Q: The target is bacterial L-fucose mutarotase, with this sequence: MLKGIDQRLTAEILHMLMSMGHGDSVLLCDVNHPAAEIARHTVAGKVLHMAGSDLPAAIGALLSLMPLDTFIPEPVQRMKVVGDPEAQLPLFSEIQSVVNEIEGRDVGMGALDRFEFYAAARNCFGVIRTSDSGPYGCFILTKGVINLPPVISVNL

The starting minibinder is: MSLSDLSLDQLRERYRILEGAAGENQVSLNGKRRGRRNAERDGDLGREDRRGHLANLDAGIRDSEGFKEAYAANMRRVQAEIDRQEAQ

Every structure and effect described here is a computed prediction, not a measurement.

True or false: E24D with L57G would cost the binder some of its binding.

A: True, much of the predicted binding is lost. In helix 1, binder E24 forms a salt bridge with target K143, while L57 in helix 2 only grazes target V43. The variant has no reliable pose. Aspartate may be too short for the bridge, or glycine may loosen the helix. The start remains the parent sequence.

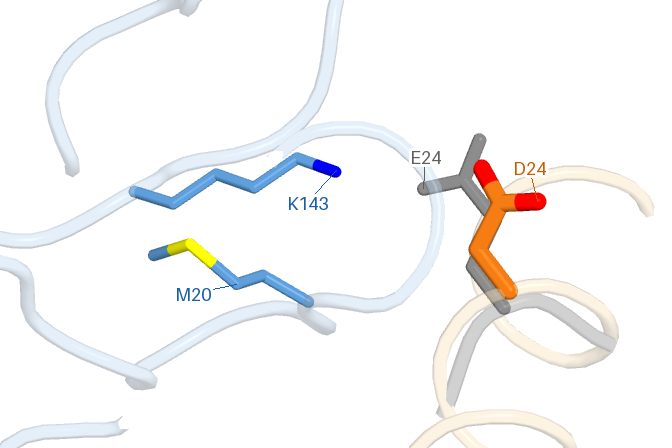
E24D overlaid on the parent's pose, with the old side chain gray, the new one orange, and target M20 and K143 blue. Dashes in these pictures mark polar contacts in a single prediction; the text follows the consensus of the predictions, so the two can differ.

Q: How would you characterise the impact of R14L on the bound state?

A: The modelled bound state is greatly stabilised. In helix 1, arginine rests against target V151, whereas leucine contacts target P149 and I152. Binder L18 and N74 also gain contact with target I152, and binder F67 with target V154. This nonpolar stretch probably suits leucine better than a charged side chain. R14L joins the parent sequence.

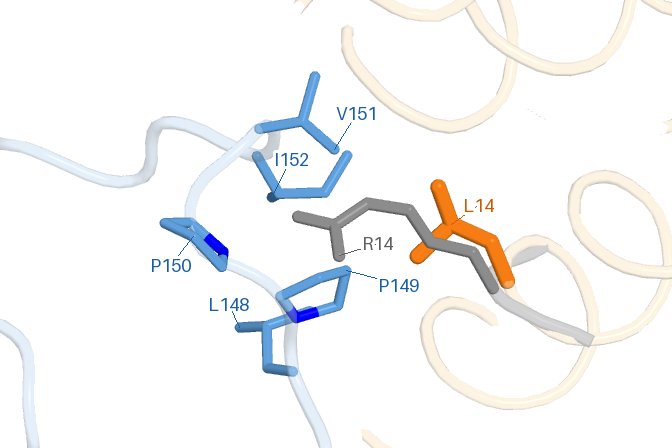
R14L beside target L148, P149, P150, V151 and I152.

Q: Explain what N56R with Y71L does to binding.

A: It severely impairs predicted binding. In helix 2, binder N56 sits against target N123, and binder Y71 hydrogen-bonds to target H22. The variant cannot be placed with confidence. Leucine cannot make that hydrogen bond and arginine may be too bulky, so either could be responsible. Neither is kept.

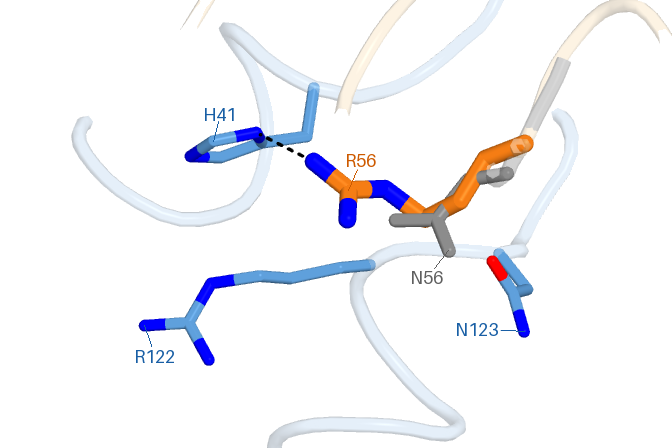
N56R with target H41, R122 and N123.

Q: What happens to affinity when V27P and N74Q are introduced?

A: Predicted affinity falls, so the parent sequence stays. Binder V27 lies against target S19, which proline only brushes, and proline may distort helix 1. In helix 2, Q74 still touches target I152 but lacks asparagine's hydrogen bond to the target's S153 backbone. New contacts appear elsewhere, but binder I17 loses target L148 and binder A21 loses target V145.

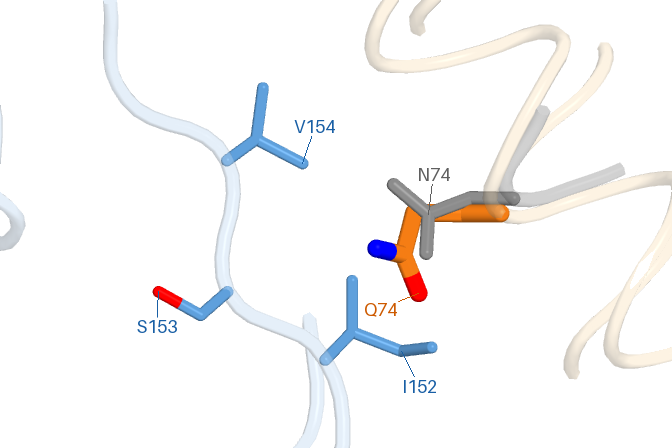
N74Q beside target I152, S153 and V154.

Q: Does N56R with G66R lose or gain affinity relative to the parent sequence?

A: It loses a great deal of predicted affinity and is dropped. Binder N56 contacts target N123 and binder G66 scarcely reaches target L156; with arginines at these helix 2 sites, no dependable pose emerges. N56R again falls under suspicion, though it is not isolated.

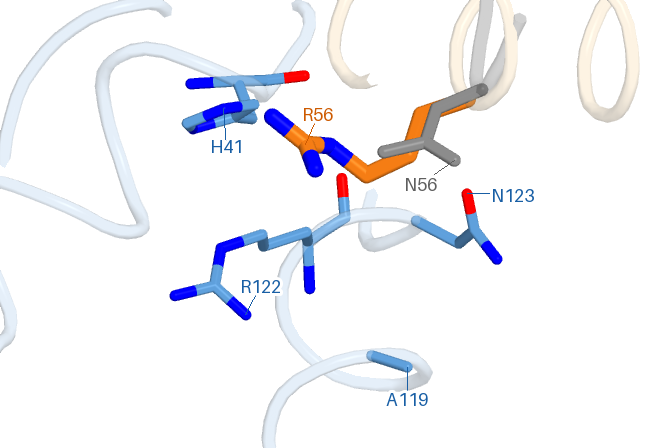
N56R overlaid on the parent's pose, with target H41, A119, R122 and N123.

Q: Is the variant with N56K and F67Y a stronger binder than the parent sequence?

A: No, it is predicted to be far weaker and is set aside. In helix 2, Y67 trades target V154 for target D69 and F71, hydrogen-bonding to D69. Binder K56 only skims target H41 and N123, losing asparagine's closer fit. A long, positive side chain may be unwelcome near target R122.

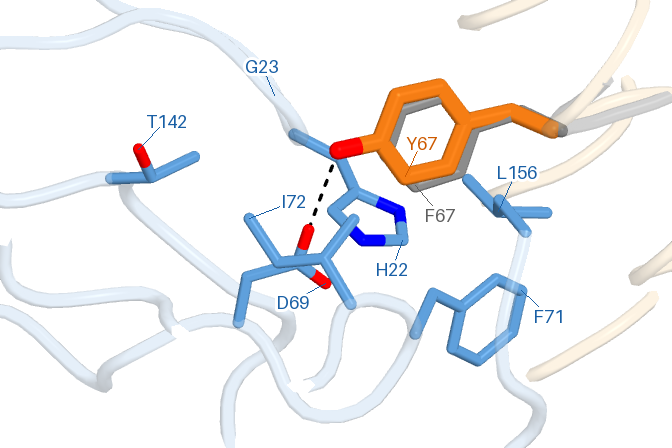
F67Y with the parent overlaid on the new pose, among target H22, G23, D69, F71 and L156.

Q: True or false: D49E would cost the binder some of its binding.

A: False; predicted binding is retained at about the same level. In helix 2, aspartate hardly touches target H41, while the longer glutamate forms a salt bridge with target R40. That bridge brings no clear benefit, and the parent sequence keeps D49 at this step.

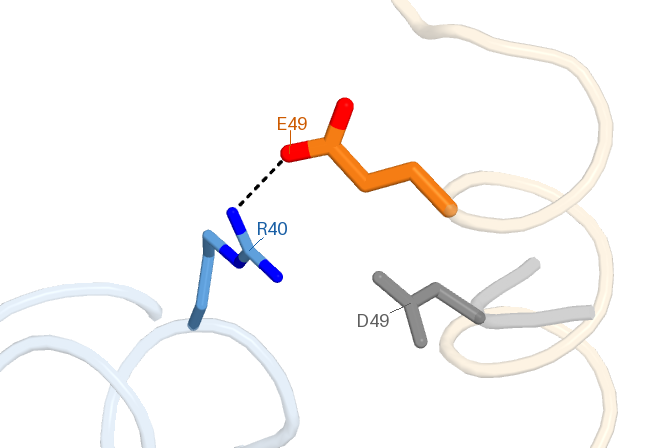
D49E with target R40.

Q: How would you characterise the impact of G35A with D63Q on the bound state?

A: The computed bound state is stabilised. In helix 2, D63 only grazes target L156, but Q63 settles against target G23, hydrogen-bonding to its backbone and to target D24. A neutral amide can donate hydrogen bonds where aspartate cannot. In helix 1, G35 has no steady contact, while alanine lightly touches target V43 and may firm up the helix. Either mutation could contribute, and both are carried forward.

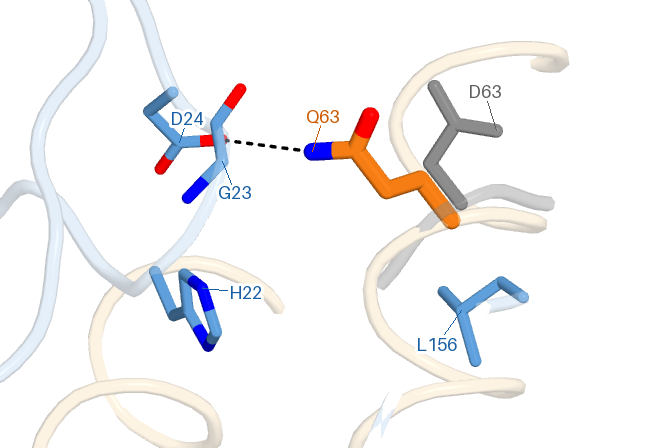
D63Q with target H22, G23, D24 and L156.

Q: Explain what K32N does to binding.

A: It sharply impairs predicted binding and is rejected. From helix 1, K32 forms a salt bridge with target D24 and leans on target F125. With asparagine there is no trustworthy pose, probably because it lacks both the charge and the reach of lysine.

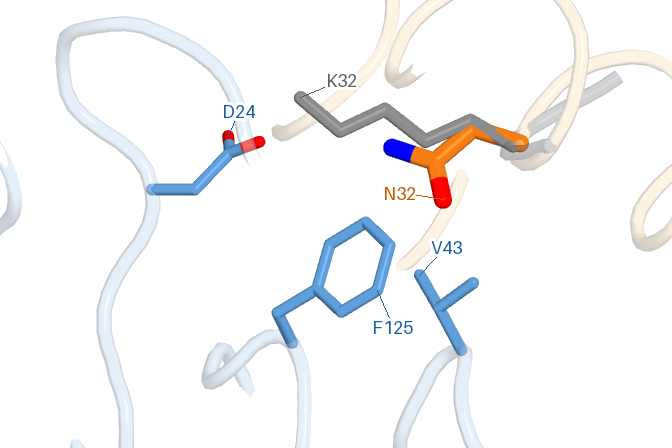
K32N overlaid on the parent's pose, with target D24, V43 and F125.

Q: What happens to affinity when A35L is introduced?

A: Predicted affinity falls steeply, so alanine stays. Its light touch on target V43 gives way to no steady contact for leucine. Binder K32 also loses target F125, and binder Q63 loses its hydrogen bond to target D24. The extra bulk may unsettle these neighbouring contacts.

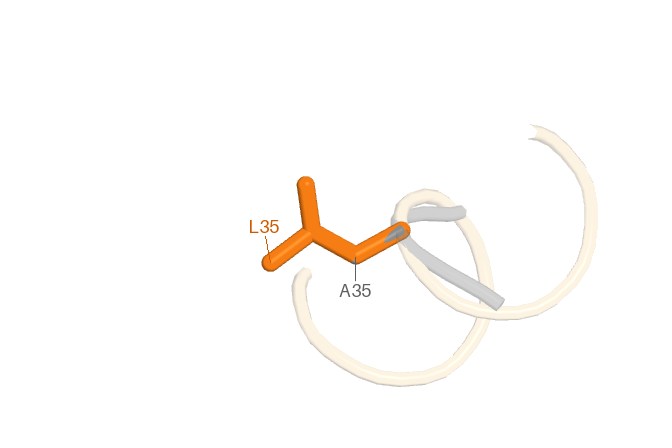
A35L with the parent overlaid on the new pose and no target residue near enough to draw.

Q: Does L57I with F67Y lose or gain affinity relative to the parent sequence?

A: Neither; predicted affinity is about the same, and the parent sequence stands. Binder I57 gives up leucine's faint contact with target V43. Binder Y67 meets target H22, G23, V154 and L156, just as phenylalanine does. Tolerance of tyrosine here points toward N56K as the problem in the earlier pairing, although the parent has since changed.

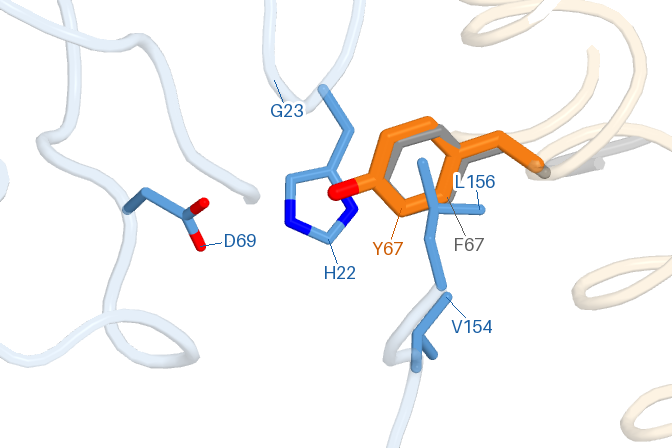
F67Y among target H22, G23, D69, V154 and L156.

Q: Is the variant with L14M and S28N a stronger binder than the parent sequence?

A: No, it is expected to be far weaker. In helix 1, L14 contacts target P149 and I152, and binder S28 hydrogen-bonds to target D24. The variant finds no reliable placement. Flexible methionine may fit less snugly, or asparagine may be too large for serine's site. Neither is kept.

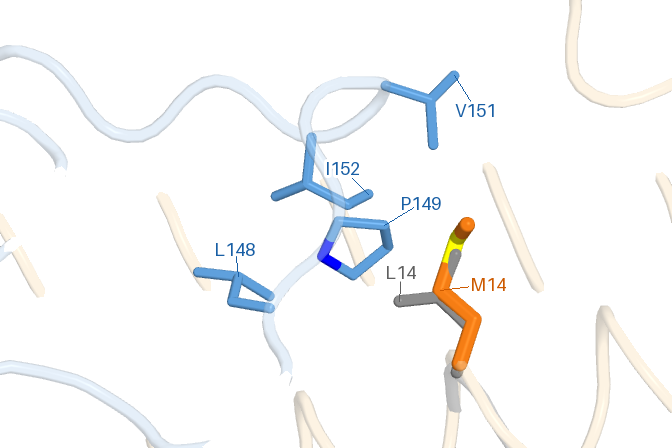
L14M overlaid on the parent's pose, with target L148, P149, V151 and I152.

Q: True or false: A21F with S28I would cost the binder some of its binding.

A: True, the predicted loss is large, and the pair is dropped. In helix 1, A21 touches target V145, while phenylalanine also reaches target H22, F71 and L148, but in a different pose. Binder I28 loses serine's hydrogen bond to target D24 and holds no steady contact. Bulk at either site may push the binder out of position.

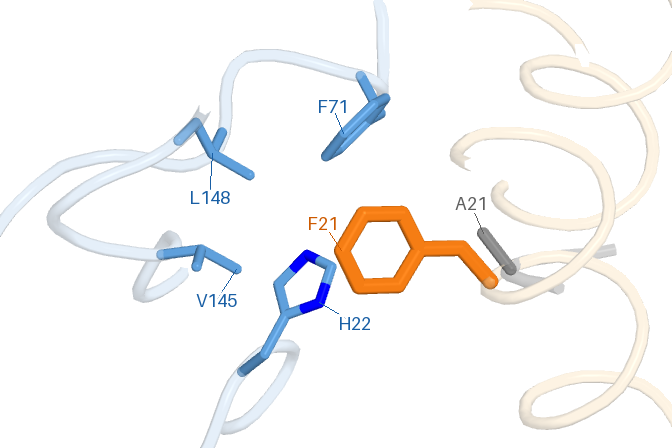
A21F with the parent overlaid on the new pose, beside target H22, F71, V145 and L148.

Q: How would you characterise the impact of L6Y with D49E on the bound state?

A: The modelled bound state is stabilised. In the binder's opening loop, L6 only brushes target V151, whereas tyrosine rests against it and binder M1 loses that contact. Binder D49 already forms a salt bridge with target R40 in this parent, and E49 preserves it. The earlier neutral D49E step suggests that the broad ring helps, but L6Y is not isolated. Both mutations are kept.

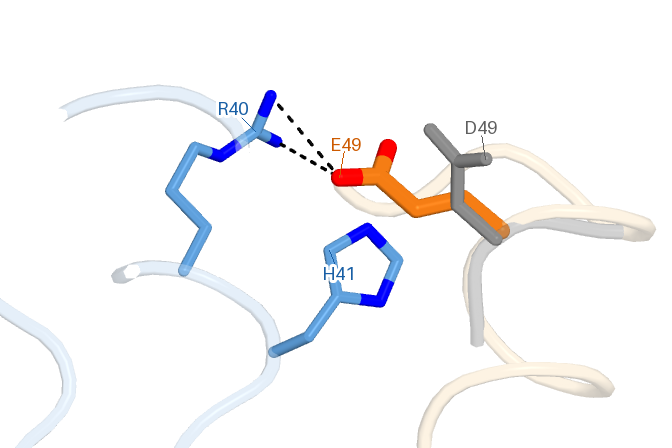
D49E with target R40 and H41.

Q: Explain what L57K does to binding.

A: It greatly impairs predicted binding, so leucine stays. Binder L57 hardly reaches target V43, yet lysine leaves no dependable pose. So faint a contact does not explain the loss; a charge may be poorly tolerated at this point in helix 2.

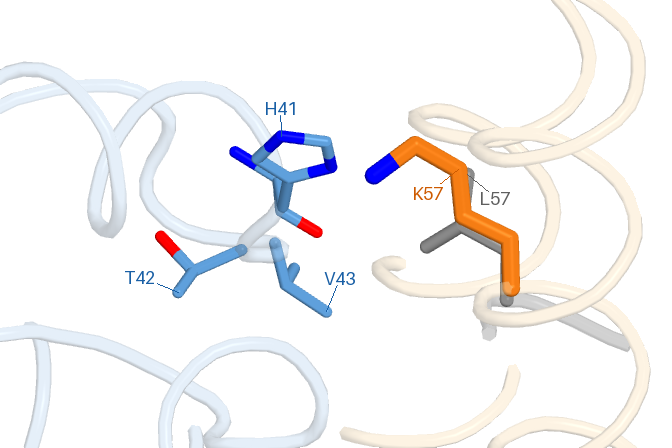
L57K overlaid on the parent's pose, with target H41, T42 and V43.

Q: What happens to affinity when S28R and K32R are introduced?

A: Predicted affinity falls sharply, and neither is kept. In the parent, binder S28 and K32 both engage target D24. The variant adopts a different pose, in which binder R28 takes over the salt bridge and binder R32 merely skims target N123. This suggests that geometry matters here as well as charge.

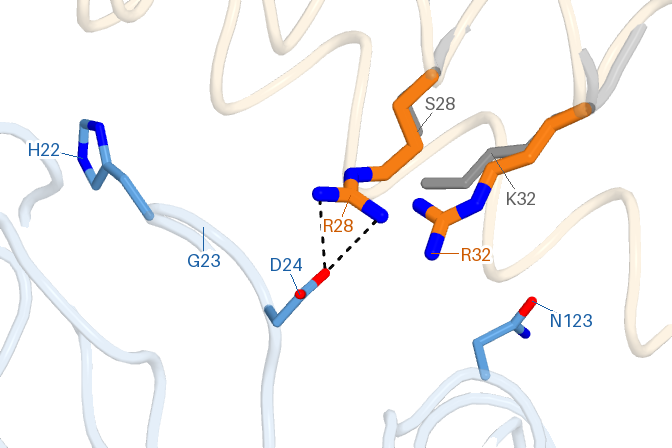
S28R and K32R with the parent overlaid on the new pose, near target H22, G23, D24 and N123.

Q: Which design is best overall?

A: The one carrying L6Y, R14L, G35A, D49E and D63Q, which has a confidently modelled interface and far better predicted binding than the start. Its sequence is: MSLSDYSLDQLRELYRILEGAAGENQVSLNGKRRARRNAERDGDLGREERRGHLANLDAGIRQSEGFKEAYAANMRRVQAEIDRQEAQ

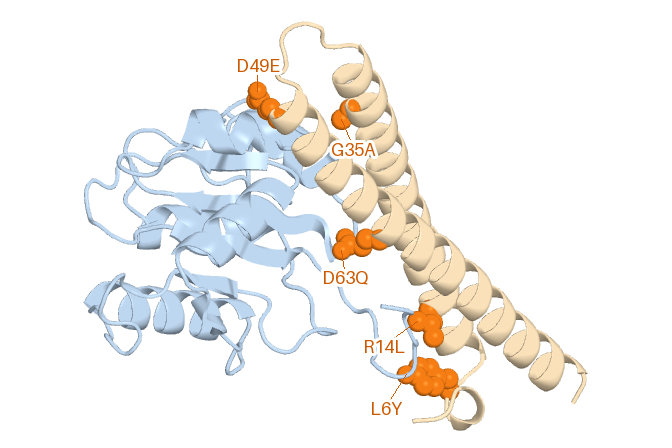
The final complex, with the target pale blue, the binder pale orange and side chains that differ from the start as orange spheres.

Q: What does this target want from a binder?

A: The predictions favor nonpolar packing along the target's V145 to L156 tail, most clearly from binder L14, alongside L3, Y6, I17, L18, A21 and an aromatic ring at 67. Around target D24, they favor a small hydrogen-bonding serine at binder 28, lysine at 32 and glutamine at 63. Along helix 2, binder E49 and H53 engage the target's R40 and H41 patch, while binder N56, Y71 and N74 meet target N123, H22 and S153, respectively.

They argue against arginine at binder 14, asparagine at 32, leucine's bulk at 35 and lysine at 57. Less certainly, since these mutations come in pairs, they disfavor larger residues at 28, long positive side chains at 56 and proline at 27.